Mutating a nanobody against a Thermobacillus NIPSNAP protein

The target was a NIPSNAP domain-containing protein from Thermobacillus.

Target sequence: MFICFAEYRIAEENRERYLELMARLRPSYPMVYLYEGTDQPGLFVEVWEAGTREEAERLRAMRLAPDSPWNPVNRLASGTVRMWMFHSV

Starting nanobody, numbered sequentially along the chain: QVQLQESGGGLVQAGGSLRLSCTASGRTTTLLAMGWFRQAPGKDREFVAAIILYNDRTDNAGSVKGRFTISRDNAKNTVYLQMNSLKPEDTAVYYCAAQYGLLLRSEELYKYWGQGTQVTVSS

Modelled complex:
Amino acid sequence: MFICFAEYRIAEENRERYLELMARLRPSYPMVYLYEGTDQPGLFVEVWEAGTREEAERLRAMRLAPDSPWNPVNRLASGTVRMWMFHSV
Amino acid sequence: QVQLQESGGGLVQAGGSLRLSCTASGRTTTLLAMGWFRQAPGKDREFVAAIILYNDRTDNAGSVKGRFTISRDNAKNTVYLQMNSLKPEDTAVYYCAAQYGLLLRSEELYKYWGQGTQVTVSS
């Protein structure tokens, strides 16, 4: 099992817009799980589950593409959104 | 940034077969799904079949299940629609489409479209 992981902050004034955007995106991406820091309001984590390395690589490439449907998320986030791949041990 | 080109349409007698091809070019490794839609004269465009590009899982509309098979050749960035046991009601312009998501039947979520290829099934 593999995951793609992204972590970023959303300023409080953008929180509602961010959550509305995520609600519109997630039905097309059932492998995505979204978390907010329990003790760190405004810190968000995307976890993308993949069955294979090839799937994880394609999901990561899509999520970070210049024309990705996820680019509005990147514009709301502080700094540059990056994404790392991990595998189960 | 993705272009799609269909080929393989034509005239065929009922009961016959055709194979449609769709070749993708450009930034293709970011796509998650490709599929086929069709539009008969005077009718709305309808979903036919789609394939998930990283695991080859497919979805077929009920009207073509068991007759049409979608497949792909990853090395050639090409998706195929094998159409068997063709009927006059399969007559339509067939469009290849691609998207960045997994709601395979949702026409509005497909971002890239080919120009279409005519399939005509005669009695």

All structures and outcomes described here were predicted by computer, and none was tested experimentally.

The first trial made Tyr100Gly and Leu103Ile in CDR3 of the starting nanobody, the initial working design. Tyr100 had packed against the target's Met62, Asp67 and Pro69 and formed hydrogen bonds with Asp67 and, through the backbone, Tyr29. Leu103 had rested on target Pro27 and Ser28. By the model, the variant was far less likely to bind, and it was discarded. No reliable pose emerged, plausibly because glycine left the tyrosine's site empty, although either mutation could have been responsible.

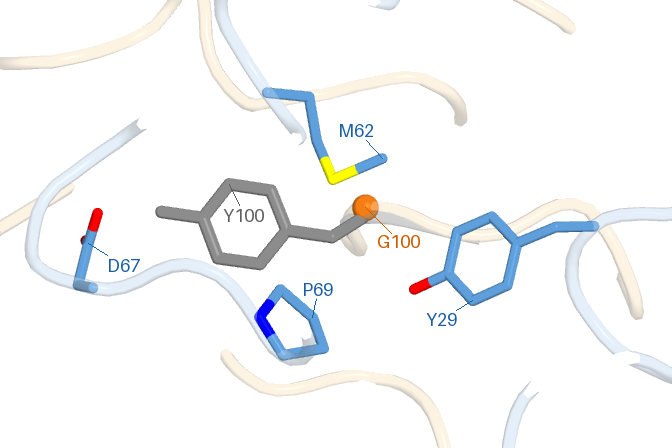
Tyr100Gly beside target Tyr29, Met62, Asp67 and Pro69, with the old side chain in gray, the new in orange and target residues in blue. Only one of the repeated predictions is pictured each time, with dashes for its possible hydrogen bonds; the text counts only contacts that most of the models share.

The second trial changed the same tyrosine alone, with Tyr100Arg. This was expected to reduce affinity greatly, and the complex could not be placed with confidence. Although arginine might have paired with target Asp67, its charge probably suited the nonpolar Met62 and Pro69 poorly.

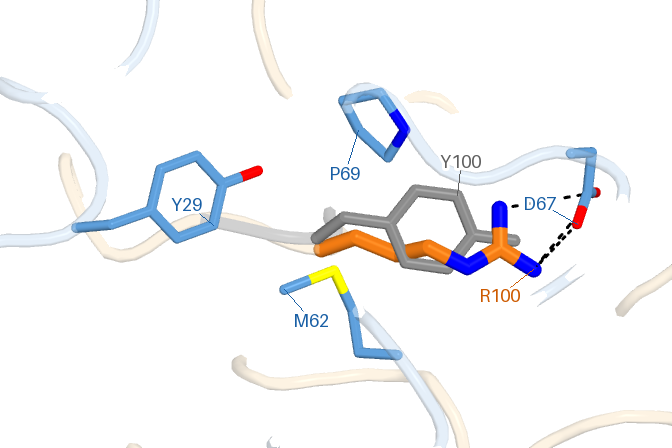
Tyr100Arg with target Tyr29, Met62, Asp67 and Pro69.

Next came Leu31Ile in CDR1, where the backbone had hydrogen-bonded to target Arg58, and Leu103Val, beside target Pro27 and Ser28. Predicted affinity was essentially unchanged, and the working design stayed. Ile31 kept the bond, which needed no particular side chain, while Val103 only grazed Ser28. Neither leucine appeared essential.

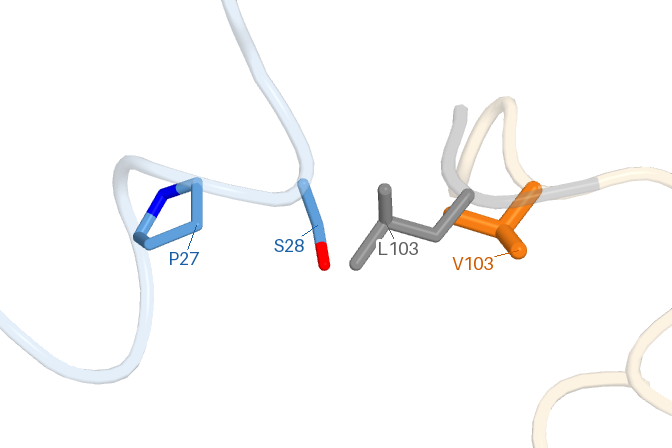
Leu103Val with target Pro27 and Ser28.

The fourth trial combined Thr30Trp and Leu31Glu in CDR1. Thr30 had lain against the target's Ala61, Met62 and Ala65, and Leu31 had made the backbone bond to Arg58. The model judged binding far less likely and gave no dependable pose. Tryptophan may have been too bulky, or glutamate may have unsettled the loop.

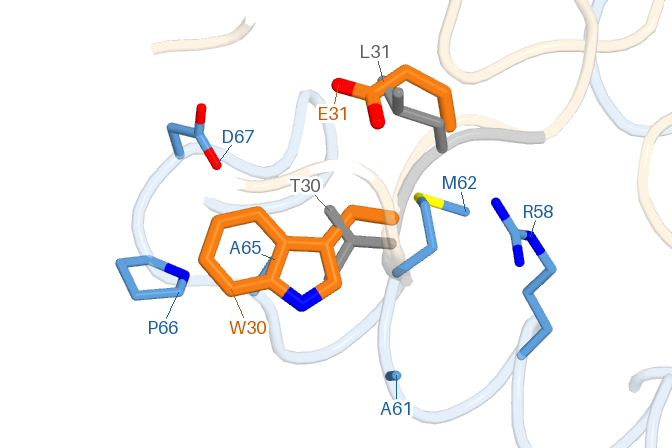
Thr30Trp and Leu31Glu near target Arg58, Ala61, Met62 and Ala65.

In the fifth trial, Arg27Ile replaced a CDR1 residue touching target Pro66, and Tyr54His a CDR2 residue packed on target Glu55 and Arg58. A large loss of affinity was expected. With no trustworthy pose to inspect, the cause remained unclear.

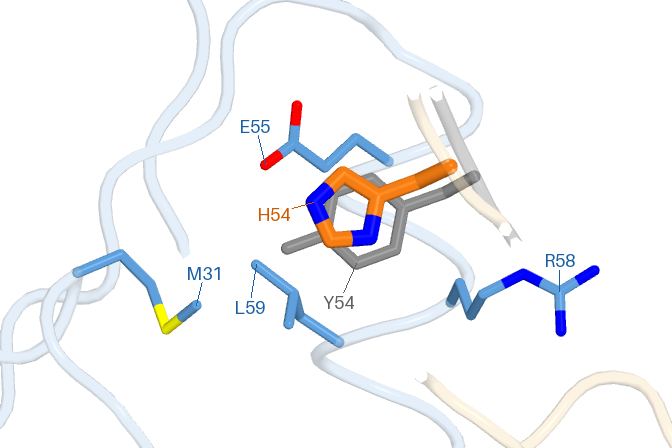
Tyr54His with target Met31, Glu55, Arg58 and Leu59.

The sixth trial paired Leu32Tyr with Tyr100Val. Leu32, in CDR1, had sat among the target's Tyr29, Arg58, Leu59 and Met62, and Tyr100 had covered the adjoining Met62, Asp67 and Pro69. The pair was far less likely to bind, by the model, and lacked a well-defined pose. Tyrosine may have overfilled one site while valine underfilled the other.

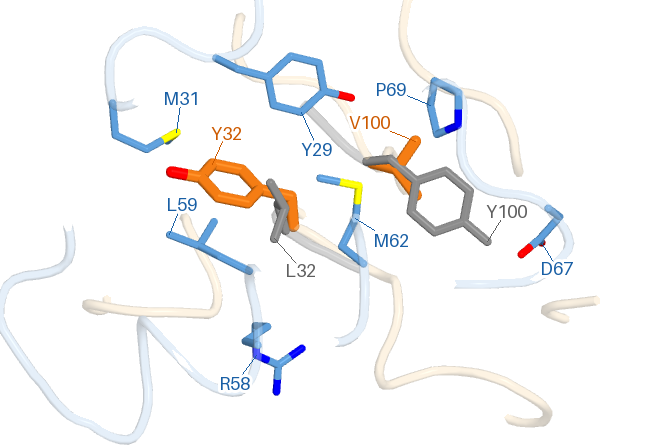
Leu32Tyr and Tyr100Val laid onto the earlier design's pose, near target Tyr29, Arg58, Leu59, Met62 and Pro69.

The seventh trial introduced Leu53Asn in CDR2 and Gly101Met in CDR3. Leu53 had just brushed target Arg58, and Gly101 target Ser28 and Tyr29. Expected affinity fell sharply, and no convincing complex was found. Such light contacts did not explain the loss, though the loop may have needed glycine's small size or flexibility.

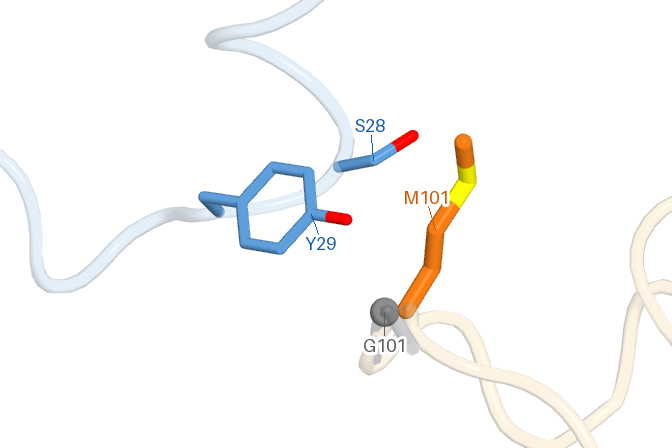
Gly101Met with target Ser28 and Tyr29.

Leu102Asn, the eighth trial, altered a CDR3 residue that had packed on target Pro30 and Met31 and shared a backbone-to-backbone hydrogen bond with Ser28. The mutation made binding far less likely in the model. Asn102 scarcely reached any of the three, suggesting that a small polar amide could not replace leucine on this nonpolar patch.

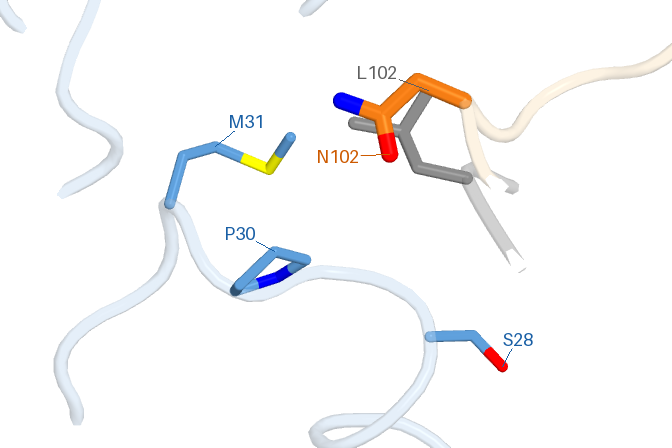
Leu102Asn with target Ser28, Pro30 and Met31.

The ninth trial, Tyr54Gly, removed the CDR2 ring that had lain on target Glu55 and Arg58. It was expected to enhance affinity and became the working design. Gly54 formed a backbone hydrogen bond with target Thr52, Leu53 packed on Arg58, Asn55 bonded to Glu55, and framework Arg72 gained a salt bridge with Glu54. Removing the ring apparently let this side of the nanobody settle closer. That seemed to outweigh losses elsewhere, including Leu102's hold on target Ser28 and Pro30.

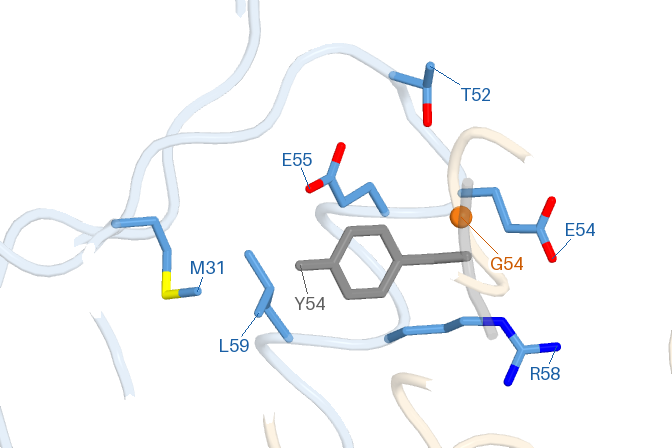
Tyr54Gly with target Thr52, Glu54, Glu55 and Arg58.

The tenth trial made Leu32Glu, where the leucine now packed on the target's Arg58, Leu59 and Met62. Binding became far less likely, by the model, with no credible pose. Burying a carboxylate against Leu59 and Met62 probably cost more than pairing with Arg58 could repay.

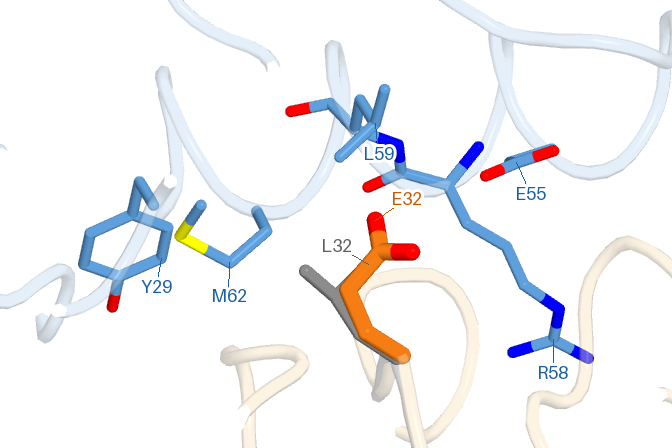
Leu32Glu laid onto the earlier design's pose, near target Arg58, Leu59 and Met62.

The eleventh trial, Thr58Ser, changed a nanobody CDR2 residue with no lasting target contact. Expected affinity stayed about level, and the mutation was not kept. Serine made no steady contact either, consistent with a position outside the interface.

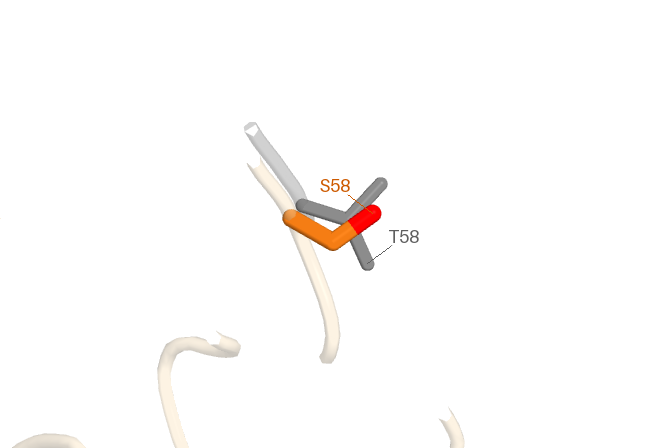
Thr58Ser, with no target residue close enough to be drawn.

In the twelfth trial, Thr30Ile changed the residue resting on target Ala61, Met62 and Ala65, and Ser106Arg a CDR3 residue that did not regularly touch the target. Together they were expected to reduce affinity. Ile30 lost the Ala65 contact, and Arg106 found no partner. The small threonine may have fitted better, but its effect was not isolated.

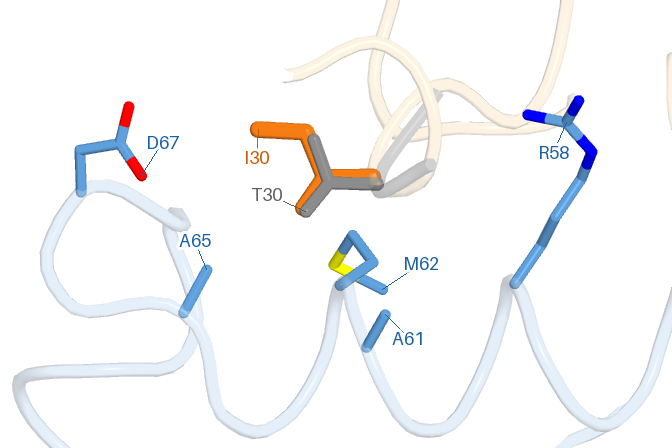
Thr30Ile with target Ala61, Met62 and Ala65.

The thirteenth trial joined Thr28Arg in CDR1 with Tyr100Val. Thr28 had made a backbone hydrogen bond to target Arg58, and Tyr100 still contacted target Tyr29, Met62, Asp67 and Pro69. The model made this variant far less likely to bind. Both backbone bonds survived, but Val100 no longer reached Asp67, and the nanobody's Tyr112 lost its bond to that residue too. Valine was probably too short, and a new positive charge near Arg58 may have added to the cost.

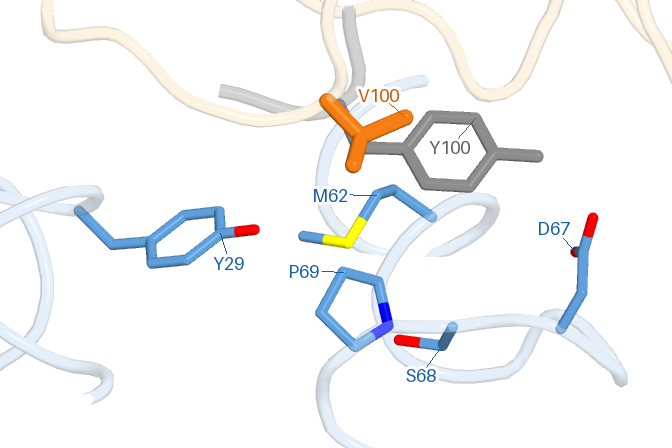
Tyr100Val with target Tyr29, Met62, Asp67 and Pro69.

The fourteenth trial comprised Leu53Phe, at a residue packed on target Arg58, and Leu109Tyr, at a CDR3 residue grazing target Ser28. Affinity was expected to decline. Both aromatic rings kept the old contacts, and Leu102 regained its bond to Ser28, so the contacts did not account for the result.

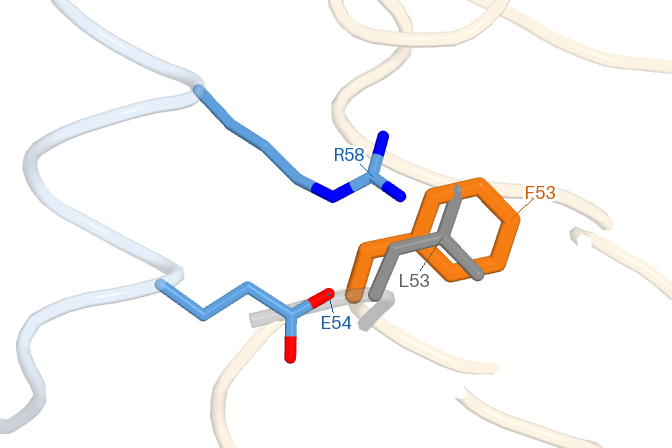
Leu53Phe with target Glu54 and Arg58.

The fifteenth trial brought together Thr29Asp in CDR1 and Tyr100Met. Thr29 by now only skimmed target Arg58 and Ala61, while Tyr100 both packed on and hydrogen-bonded to Asp67. The variant was more likely to bind, by the model, and both mutations entered the working design. Met100 gave up that hydrogen bond but kept the backbone bond to Tyr29 and the packing on Met62, Asp67 and Pro69. The nanobody's Lys111 gained a salt bridge with Asp67, while its Asn55 lost the bond to Glu55. A long, uncharged side chain thus seemed sufficient at position 100. Asp29 made little contact, though its charge may have complemented Arg58, and the credit could not be divided.

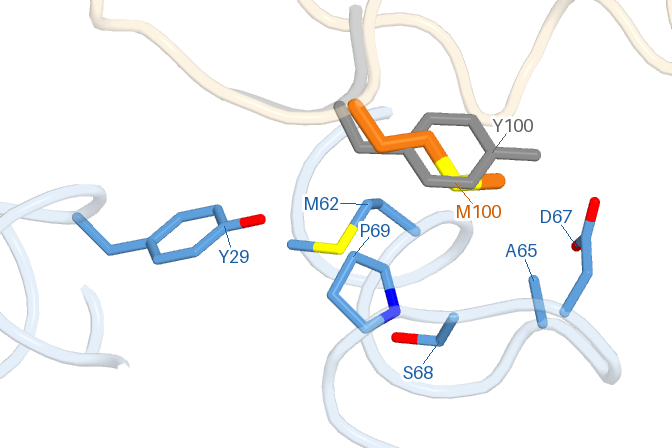
Tyr100Met with target Tyr29, Met62, Asp67 and Pro69.

The sixteenth trial made Asp29Phe and Leu53Lys. Asp29 had lightly touched target Arg58 and Ala61, and Leu53 had packed on Arg58. A steep drop in affinity was expected. Phe29 added packing on Glu57, Arg58 and Ala61, but Lys53 put a positive charge beside Arg58. Thr28, Gly54 and Arg72 lost their links to target Arg58, Thr52 and Glu54, respectively. Repulsion or added bulk may have displaced this side of the nanobody.

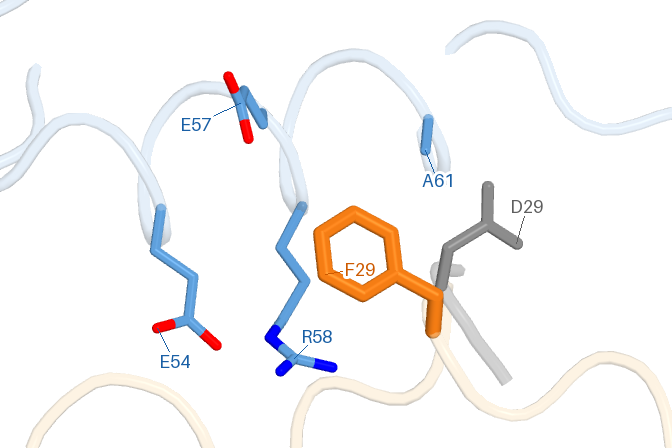
Asp29Phe with target Glu57, Arg58 and Ala61.

The seventeenth trial combined Thr28Tyr and Leu103Asn. Thr28 had bonded through its backbone to target Arg58, and Leu103 had leaned on target Ser28. The pair was expected to enhance affinity and was carried into the working design. Tyr28 kept the bond and also packed on Arg58, as aromatic rings often do against arginine. Asn103 stayed on Ser28, and its neighbor Leu102 recovered both the backbone bond to Ser28 and the packing on Pro30. Either mutation could have supplied the gain.

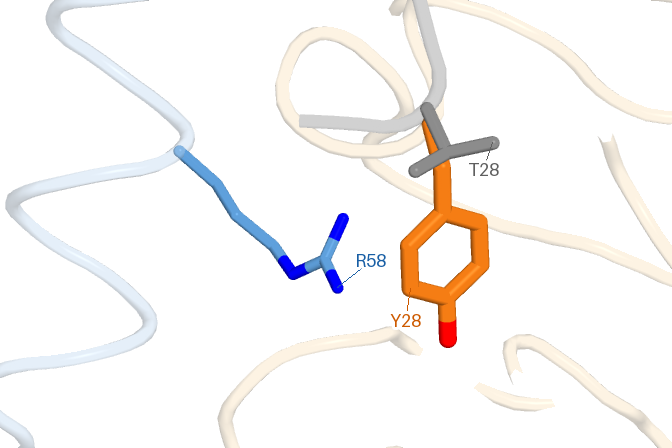
Thr28Tyr with target Arg58.

In the eighteenth trial, Asn55Gly changed a CDR2 residue in slight contact with target Glu55, and Met100Glu replaced the side chain spanning target Met62, Asp67 and Pro69. By the model, binding was far less likely, and the pose became uncertain. Glutamate on a largely nonpolar site beside the negative Asp67 was the likelier cause, although glycine might also have loosened CDR2.

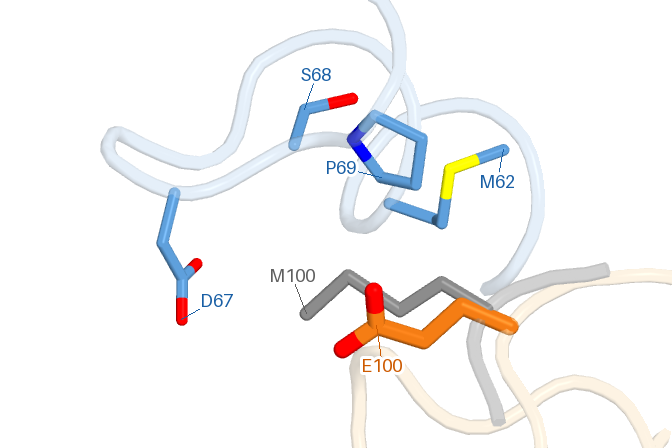
Met100Glu with target Met62, Asp67 and Pro69.

The nineteenth trial made Asp29Asn and Leu53Thr. Asp29 had grazed target Arg58 and Ala61, while Leu53 both packed on Arg58 and bonded to it through the backbone. The mutations were expected to reduce affinity. Asn29 remained peripheral, and Thr53 kept the packing but lost the bond. Tyr28's packing on target Arg58 also disappeared, as did the links from Gly54 to target Thr52 and Arg72 to target Glu54. The lost charge or the shorter side chain may have loosened this network.

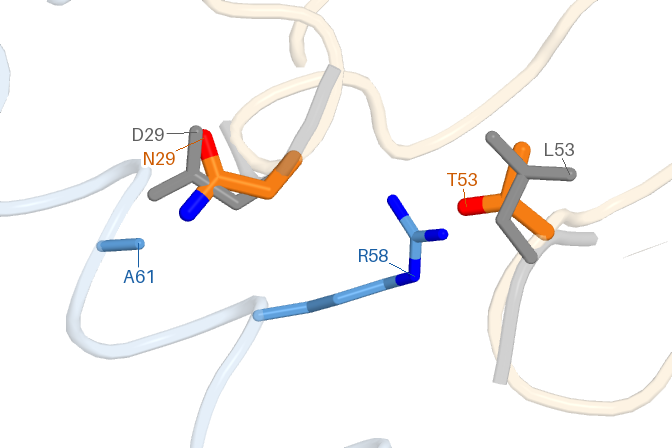
Leu53Thr and Asp29Asn with target Arg58 and Ala61.

The best design overall was that of the seventeenth trial, carrying Thr28Tyr, Thr29Asp, Tyr54Gly, Tyr100Met and Leu103Asn. It had a confidently modelled interface and was predicted to be far more likely to bind than the starting nanobody.

Final sequence: QVQLQESGGGLVQAGGSLRLSCTASGRYDTLLAMGWFRQAPGKDREFVAAIILGNDRTDNAGSVKGRFTISRDNAKNTVYLQMNSLKPEDTAVYYCAAQMGLNLRSEELYKYWGQGTQVTVSS

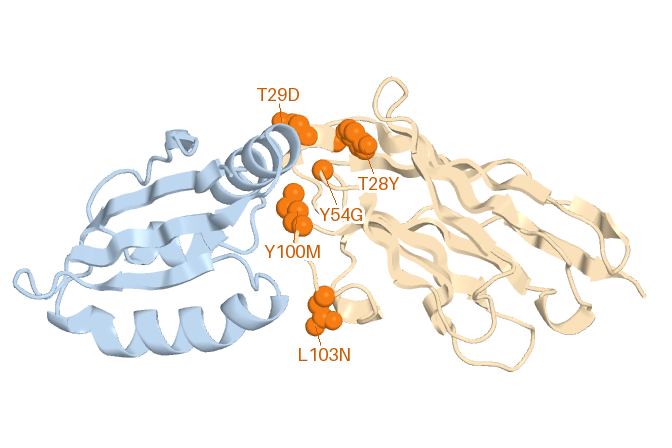
The final complex, with the target in pale blue, the nanobody in pale orange and side chains that differ from the start as orange spheres.

The predictions favored a binder that surrounded target Arg58 with backbone hydrogen bonds from positions 28, 31 and 53, packing from Tyr28, Leu32 and Leu53, and a hydrogen bond from framework Asn74. Glycine was preferred at position 54, where it bonded to target Thr52 and apparently let Arg72 reach target Glu54. The target's nonpolar surfaces were best served by Leu32 on Leu59 and Met62, Leu102 on Pro30 and Met31, a small threonine at position 30 on Ala61 and Ala65, and a long, uncharged residue at position 100 across Met62 and Pro69. The binder's Lys111 and Tyr112 supplied polar partners for target Asp67, while position 103 was comparatively tolerant.

The clearest things to avoid, by the model, were glutamate at position 32, arginine at 100 and asparagine at 102, each of which put a charged or polar group on a nonpolar patch. On the weaker evidence of paired mutations, the predictions also disfavored short or acidic residues at 100, added bulk at 30, 32 or 101, replacement of Leu53, and new positive charges near target Arg58.